Mutating a nanobody against a thioesterase-like protein

The target is a fluoroacetyl-CoA-specific thioesterase-like domain-containing protein from Pseudonocardiaceae, or possibly one domain of it. The site spans its N-terminal segment, nearby strands and a loop.

Target sequence: MVISTRTITYRVARHDSVRQISLSPEFHQHKPEVMASARLLAVCEWPCMDLLREDLQPHECSLGAWQSLTHQAPVPIGAQLEITAECTLRRGSYSEWQVEVRDEHELVGHAQLGFVTVVQTDVEQRLRTKQPTGR

Starting nanobody: EVQLVESGGGLVQTGDSLRLSCAASGSTFSIFIMAWFRQAPGKQRELVARVLSNGSAKYADFAKVRFTISRDTAKQTVYLQMSSLRPEDTAVYYCAVRRRNDDYWGQGTQVTVSS

A model of the two together, with the target as the first chain:
Amino acid sequence: MVISTRTITYRVARHDSVRQISLSPEFHQHKPEVMASARLLAVCEWPCMDLLREDLQPHECSLGAWQSLTHQAPVPIGAQLEITAECTLRRGSYSEWQVEVRDEHELVGHAQLGFVTVVQTDVEQRLRTKQPTGR
Amino acid sequence: EVQLVESGGGLVQTGDSLRLSCAASGSTFSIFIMAWFRQAPGKQRELVARVLSNGSAKYADFAKVRFTISRDTAKQTVYLQMSSLRPEDTAVYYCAVRRRNDDYWGQGTQVTVSS
């Protein structure tokens, strides 16, 4: 058993704001100026992807297989985050991760993530079979 | 800037139990992961167990049944409850933490299990 962890730091930018999400007026009209949960999830993946890259071949990439996020505290634009991940399982091309996010004050959230390593050109080929043929 | 102090080691008989403790001090920050390692004479240091800030624990195969790791986050202290000890558990046991990609180690506590 080996402990595999990575910590990154990240300053929350304006483009991380929930108000920058254009999918629904609820996001930009009726929410306070806080970091979006979708962006919090993305920063949770970052340390995992950094560690995975150390073992990937040039023709491989990592893709998220599943994600579970608990967003426990609001984070303002400009906040400094610490994001720490541990790889909890490696099985062939599959891995699982535990992630914790803290700002300067408190626990912001935590996540459990599953990743798969794939051959990039295989994924690109699969995507091509999904293109609309009448276009 | 993190200091670790282990305690609880000693000489015991086969079948006995011991509880190791390790207190972390220094910076007033949250420690994500705390762990116990051991090193027997002539062997490489090996992971025994680790525990996350949320209490999630994982164990080496040899430890899964007989050892329990836990932590007290308020005291920044990690414990290793060892049961049904065997002579092959004889080793120096080390507390370890990782903070911002840096490893911090205690000086170790000797556990000796006699027949």

All structures and binding outcomes here are computed, and none has been checked by experiment. Residues are numbered sequentially along each chain, without an antibody scheme. Each round mutates the working design, meaning the best nanobody so far.

1. Q: What does glutamine in place of Ser56 do in CDR2? A: Predicted affinity holds level, so serine stays. It has no steady contact, and the longer glutamine only grazes target Gln98.

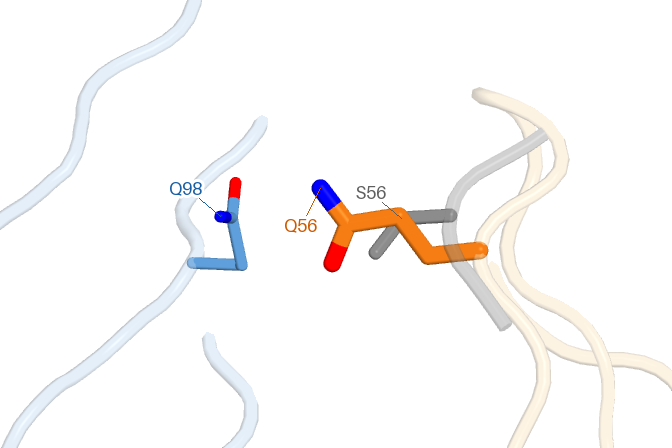
Glutamine in place of Ser56, with the old side chain gray, the new one orange and target Gln98 blue. These views use one predicted model apiece and draw its polar contacts as dashes; a bond that most other predictions lack is treated as absent in the text.

2. Q: How does glutamine in place of Arg98 fare in CDR3? A: Computed binding goes down, and arginine remains. It hydrogen-bonds to target Thr5, a link glutamine may not reproduce here, though the variant cannot be placed reliably.

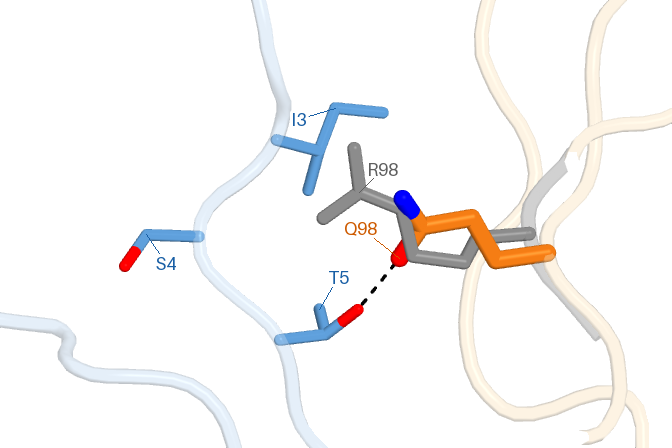
Glutamine in place of Arg98, beside target Ile3, Ser4 and Thr5.

3. Q: What about lysine in place of Ser30, in CDR1? A: This is expected to reduce affinity and is dropped. Serine rests against target Arg102, so a long, positive replacement could be repelled, although its position is uncertain.

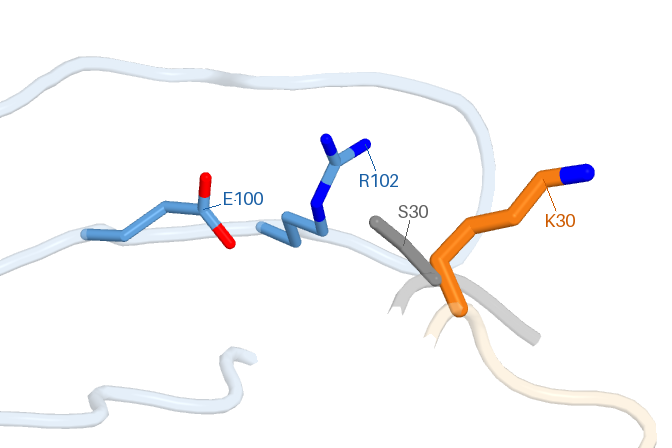
Lysine in place of Ser30, near target Glu100 and Arg102.

4. Q: What follows from glutamine in place of Asp103, in CDR3? A: Predicted affinity rises, and Gln103 joins the working design. Aspartate has no lasting partner, whereas glutamine hydrogen-bonds to the backbone of target Met1 and Ile3 and lies against Val2 and Ile3. Its longer reach and ability to donate hydrogen bonds probably suit this backbone. Binder Ala35 and Arg98 also gain contact with target Ile3 as binder Leu47 loses it, and binder Trp105 meets target Met1.

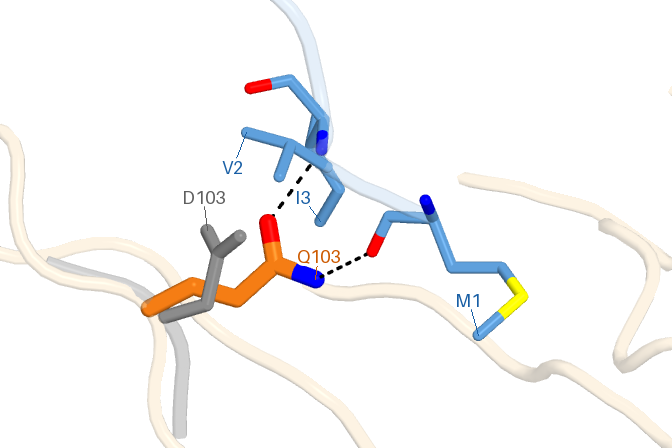
Glutamine in place of Asp103, with target Met1, Val2 and Ile3.

5. Q: What happens with valine in place of Ser53, in CDR2? A: The nanobody is predicted to bind much worse, so serine is retained. Ser53 hydrogen-bonds to target Glu100. No dependable pose emerges for valine, but it plausibly leaves that carboxylate facing a greasy group instead of a hydroxyl.

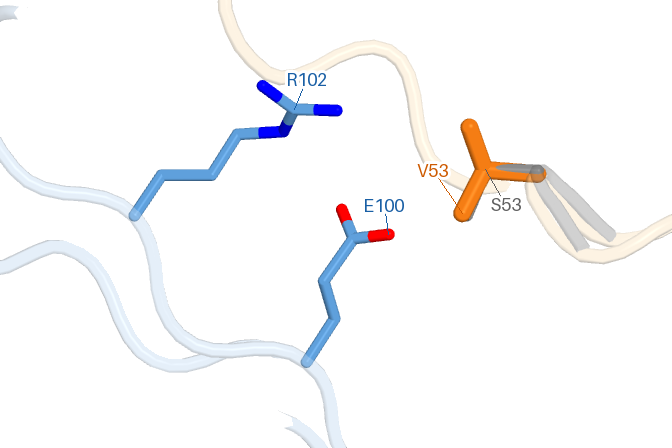
Valine in place of Ser53, overlaid on the earlier design's pose near target Glu100 and Arg102.

6. Q: And leucine in place of Lys58, also in CDR2? A: By the model, this variant is less likely to bind, and it is set aside. Lysine donates a hydrogen bond to the backbone of target Thr88, which leucine's side chain cannot do. Where leucine settles is unclear.

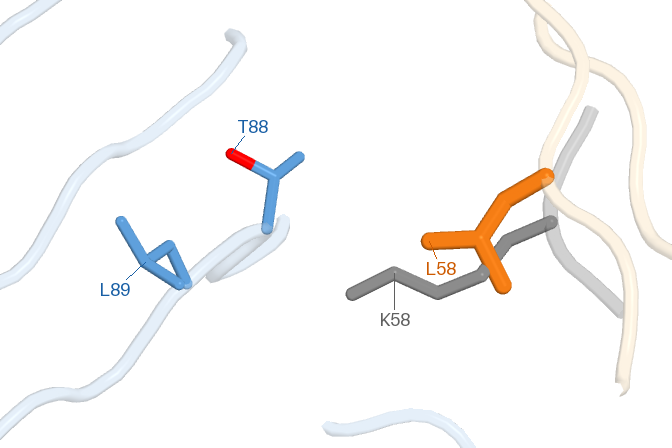
Leucine in place of Lys58, beside target Thr88 and Leu89.

7. Q: What comes of phenylalanine in place of Arg100 with aspartate in place of Gln103, both in CDR3? A: Computed binding goes down sharply, and neither is kept. The pair removes Arg100's salt bridge to target Glu82 and the amide that holds the target's N-terminal backbone. Both losses may matter, but the resulting complex is too uncertain to interpret.

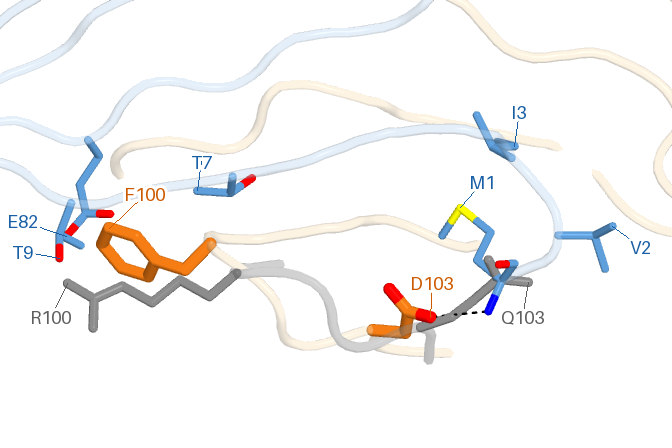
Phenylalanine in place of Arg100 and aspartate in place of Gln103, with target Met1, Ile3 and Glu82.

8. Q: How do aspartate in place of Ser30 (CDR1) and asparagine in place of Leu52 (CDR2) fare? A: Predicted affinity falls steeply, and both are discarded. Ser30 now only brushes target Glu82 and Arg102, while Leu52 leans on target Gln98. Losing that packing could hurt, but the mutations are not separated and the new contacts are unresolved.

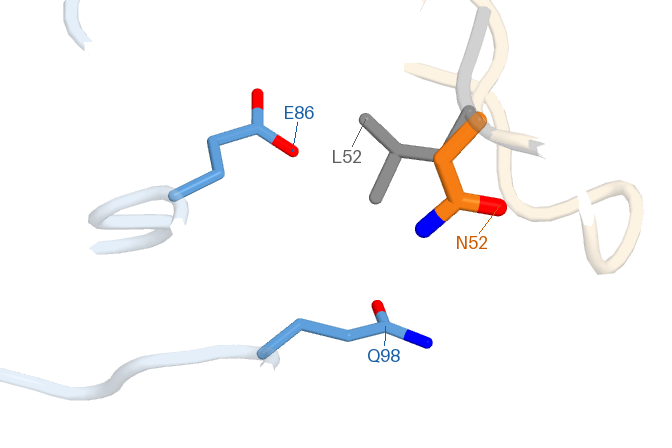
Asparagine in place of Leu52, near target Glu86 and Gln98.

9. Q: What about methionine in place of Phe32, leucine in place of Asn54 and aspartate in place of Asn101, one in each CDR? A: The trio is predicted to bind worse and is not adopted. Phe32 covers target Thr5, Thr84, Glu86, Gln98 and Glu100. Binder Asn54 skims target Gln98, and binder Asn101 hydrogen-bonds to the backbone of target Thr7. The variant has no trustworthy pose, and no single mutation can be blamed.

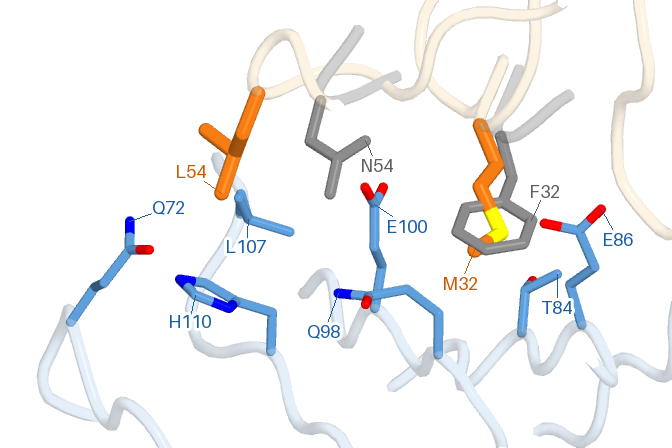
Methionine in place of Phe32 and leucine in place of Asn54, with target Thr84, Gln98, Glu100 and His110.

10. Q: What do isoleucine in place of Phe29 (CDR1) and arginine in place of Lys58 (CDR2) do? A: They are expected to reduce affinity greatly, so the working design stands. Phe29 lightly touches target Arg102, and Lys58 bonds to the backbone of target Thr88. Both swaps preserve general character, and without a reliable structure the contacts do not explain the drop.

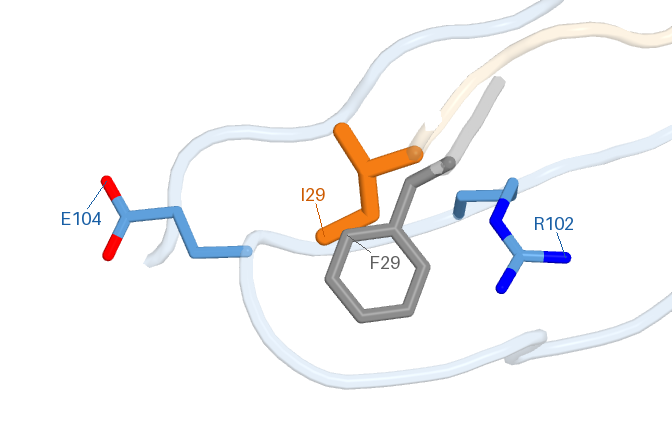
Isoleucine in place of Phe29, near target Arg102 and Glu104.

11. Q: How does methionine in place of Phe32 behave alone? A: Computed binding goes far down, and phenylalanine stays. In this working design, its rigid ring may brace target Thr5 and the strand surface around Thr84 and Gln98 in a way flexible methionine cannot. Methionine's own contacts are undetermined.

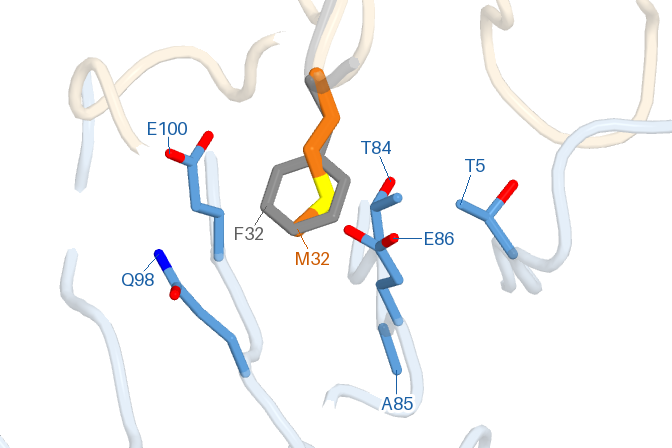
Methionine in place of Phe32, among target Thr5, Thr84, Glu86, Gln98 and Glu100.

12. Q: What results from tyrosine in place of Leu52, in CDR2? A: Predicted affinity is about the same, so leucine remains. Tyrosine preserves the packing against target Gln98 and adds a hydrogen bond to Glu86, while binder Phe29 engages target Arg102 and Glu106. Losses may offset these gains: binder Phe32, Ile33 and Ala35 part from target Glu86, Thr5 and Ile3, respectively.

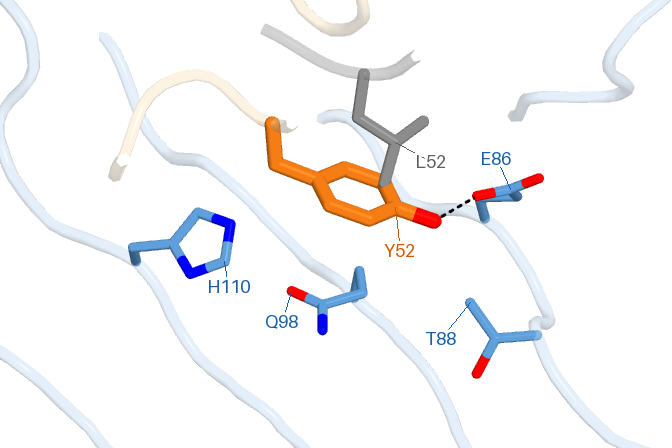
Tyrosine in place of Leu52, with target Glu86, Thr88, Gln98 and His110.

13. Q: What happens in CDR3 with asparagine in place of Arg98, histidine in place of Arg100 and aspartate in place of Asn101? A: The model makes binding much less likely, and none is carried forward. The original residues hydrogen-bond to target Ile3, Thr5 and Thr7 and form the salt bridge to Glu82. Shorter, mostly neutral histidine probably forfeits that bridge, but the pose is doubtful and any of the three could contribute.

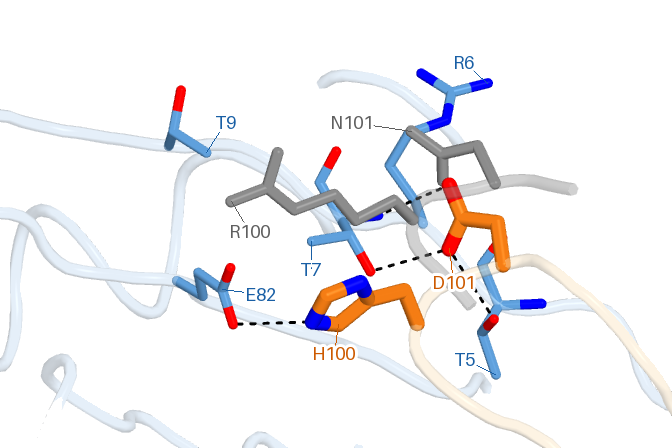
Aspartate in place of Asn101 and histidine in place of Arg100, near target Thr5, Arg6, Thr7 and Glu82.

14. Q: What about leucine in place of Ile33, tyrosine in place of Leu52 and aspartate in place of Asn101, one per CDR? A: Predicted affinity rises greatly, and all three enter the working design. Leu33 keeps isoleucine's contact with target Ile3 but leaves Thr5 and Glu86. Binder Tyr52 again hydrogen-bonds to target Glu86 and rests on Gln98. Binder Asp101 retains the bond to target Thr7's backbone and adds bonds to Thr5, Thr7 and the backbone of Arg6, suggesting that a carboxylate suits these donors. Elsewhere, binder Phe29 and Ile31 engage target Arg102, while binder Lys58 and Arg99 lose their links to target Thr88 and Glu82. The credit belongs to the combination.

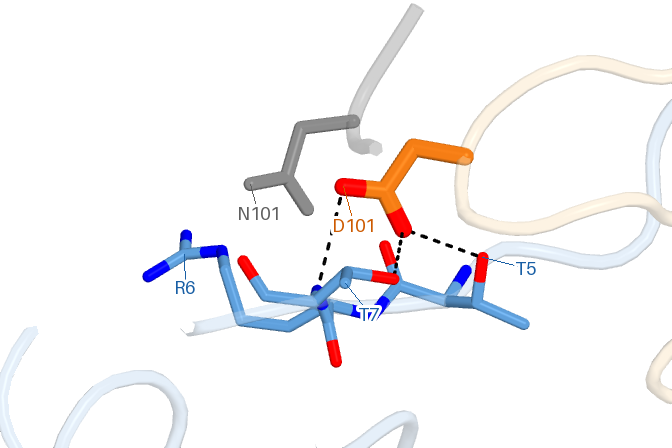
Aspartate in place of Asn101, beside target Thr5, Arg6 and Thr7.

15. Q: What does glutamine in place of Ser56 do in this setting? A: Computed binding is essentially unchanged, and serine stays. Glutamine turns glancing contacts with target Gln98 and Gln112 into hydrogen bonds, which perhaps only repay the cost of displacing water.

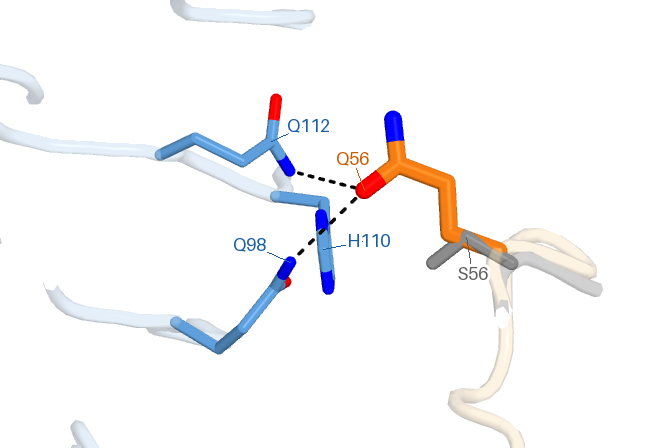
Glutamine in place of Ser56, with target Gln98, His110 and Gln112.

16. Q: How do methionine in place of Phe32 (CDR1) and asparagine in place of Arg98 (CDR3) fare? A: The pair is expected to enhance affinity and is kept. Met32 retains target Thr84, Gln98 and Glu100, trading Thr5 and Glu86 for Ala85 and Val99. Binder Asn98 preserves arginine's hydrogen bonds to target Thr5 and the Ile3 backbone. Framework Phe37 and Leu47 gain packing against target Val2 and Ile3, though binder Asp101 loses its bonds to target Thr5 and Arg6. Since methionine alone lowers predicted affinity in round 11, its effect seems to depend on Asn98 or the round 14 mutations.

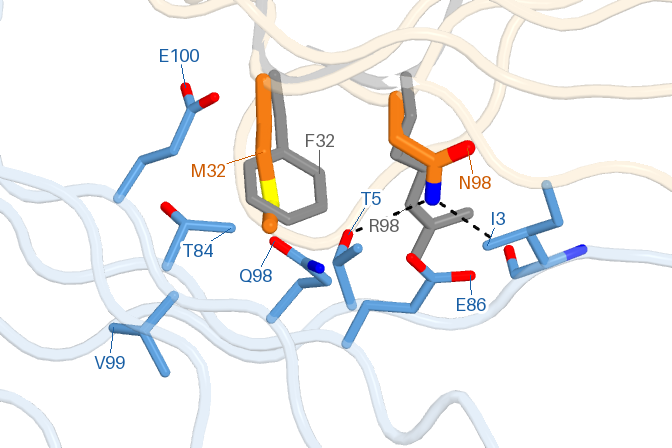
Methionine in place of Phe32 and asparagine in place of Arg98, with target Ile3, Thr5, Thr84, Gln98 and Val99.

The best design overall carries Met32, Leu33, Tyr52, Asn98, Asp101 and Gln103, and is predicted to bind far better than the starting nanobody.

Final sequence: EVQLVESGGGLVQTGDSLRLSCAASGSTFSIMLMAWFRQAPGKQRELVARVYSNGSAKYADFAKVRFTISRDTAKQTVYLQMSSLRPEDTAVYYCAVNRRDDQYWGQGTQVTVSS

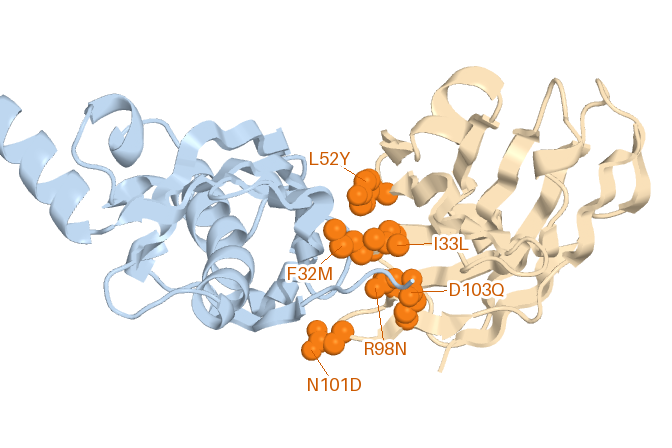
The final complex, with the target pale blue, the binder pale orange and the mutated side chains as orange spheres.

What does this target want from a binder? The predictions favor hydrogen bonds from CDR3 to the target's N-terminal stretch: glutamine at binder position 103 and, in the combinations kept, asparagine at 98 and aspartate at 101. Hydrophobic binder residues at 33, 37 and 47 surround target Ile3, while position 32 covers the strands with phenylalanine or methionine, depending on context. The target's acidic Glu82, Glu86 and Glu100 find partners in binder Arg100, Arg50 with Tyr52, and Ser53, respectively.

In the settings tried, the predictions disfavor valine at binder position 53, lysine at 30, leucine at 58 and glutamine at 98. Extra hydrogen bonds alone need not raise computed binding, and a mutation disfavored in one design can belong to a favored combination in another.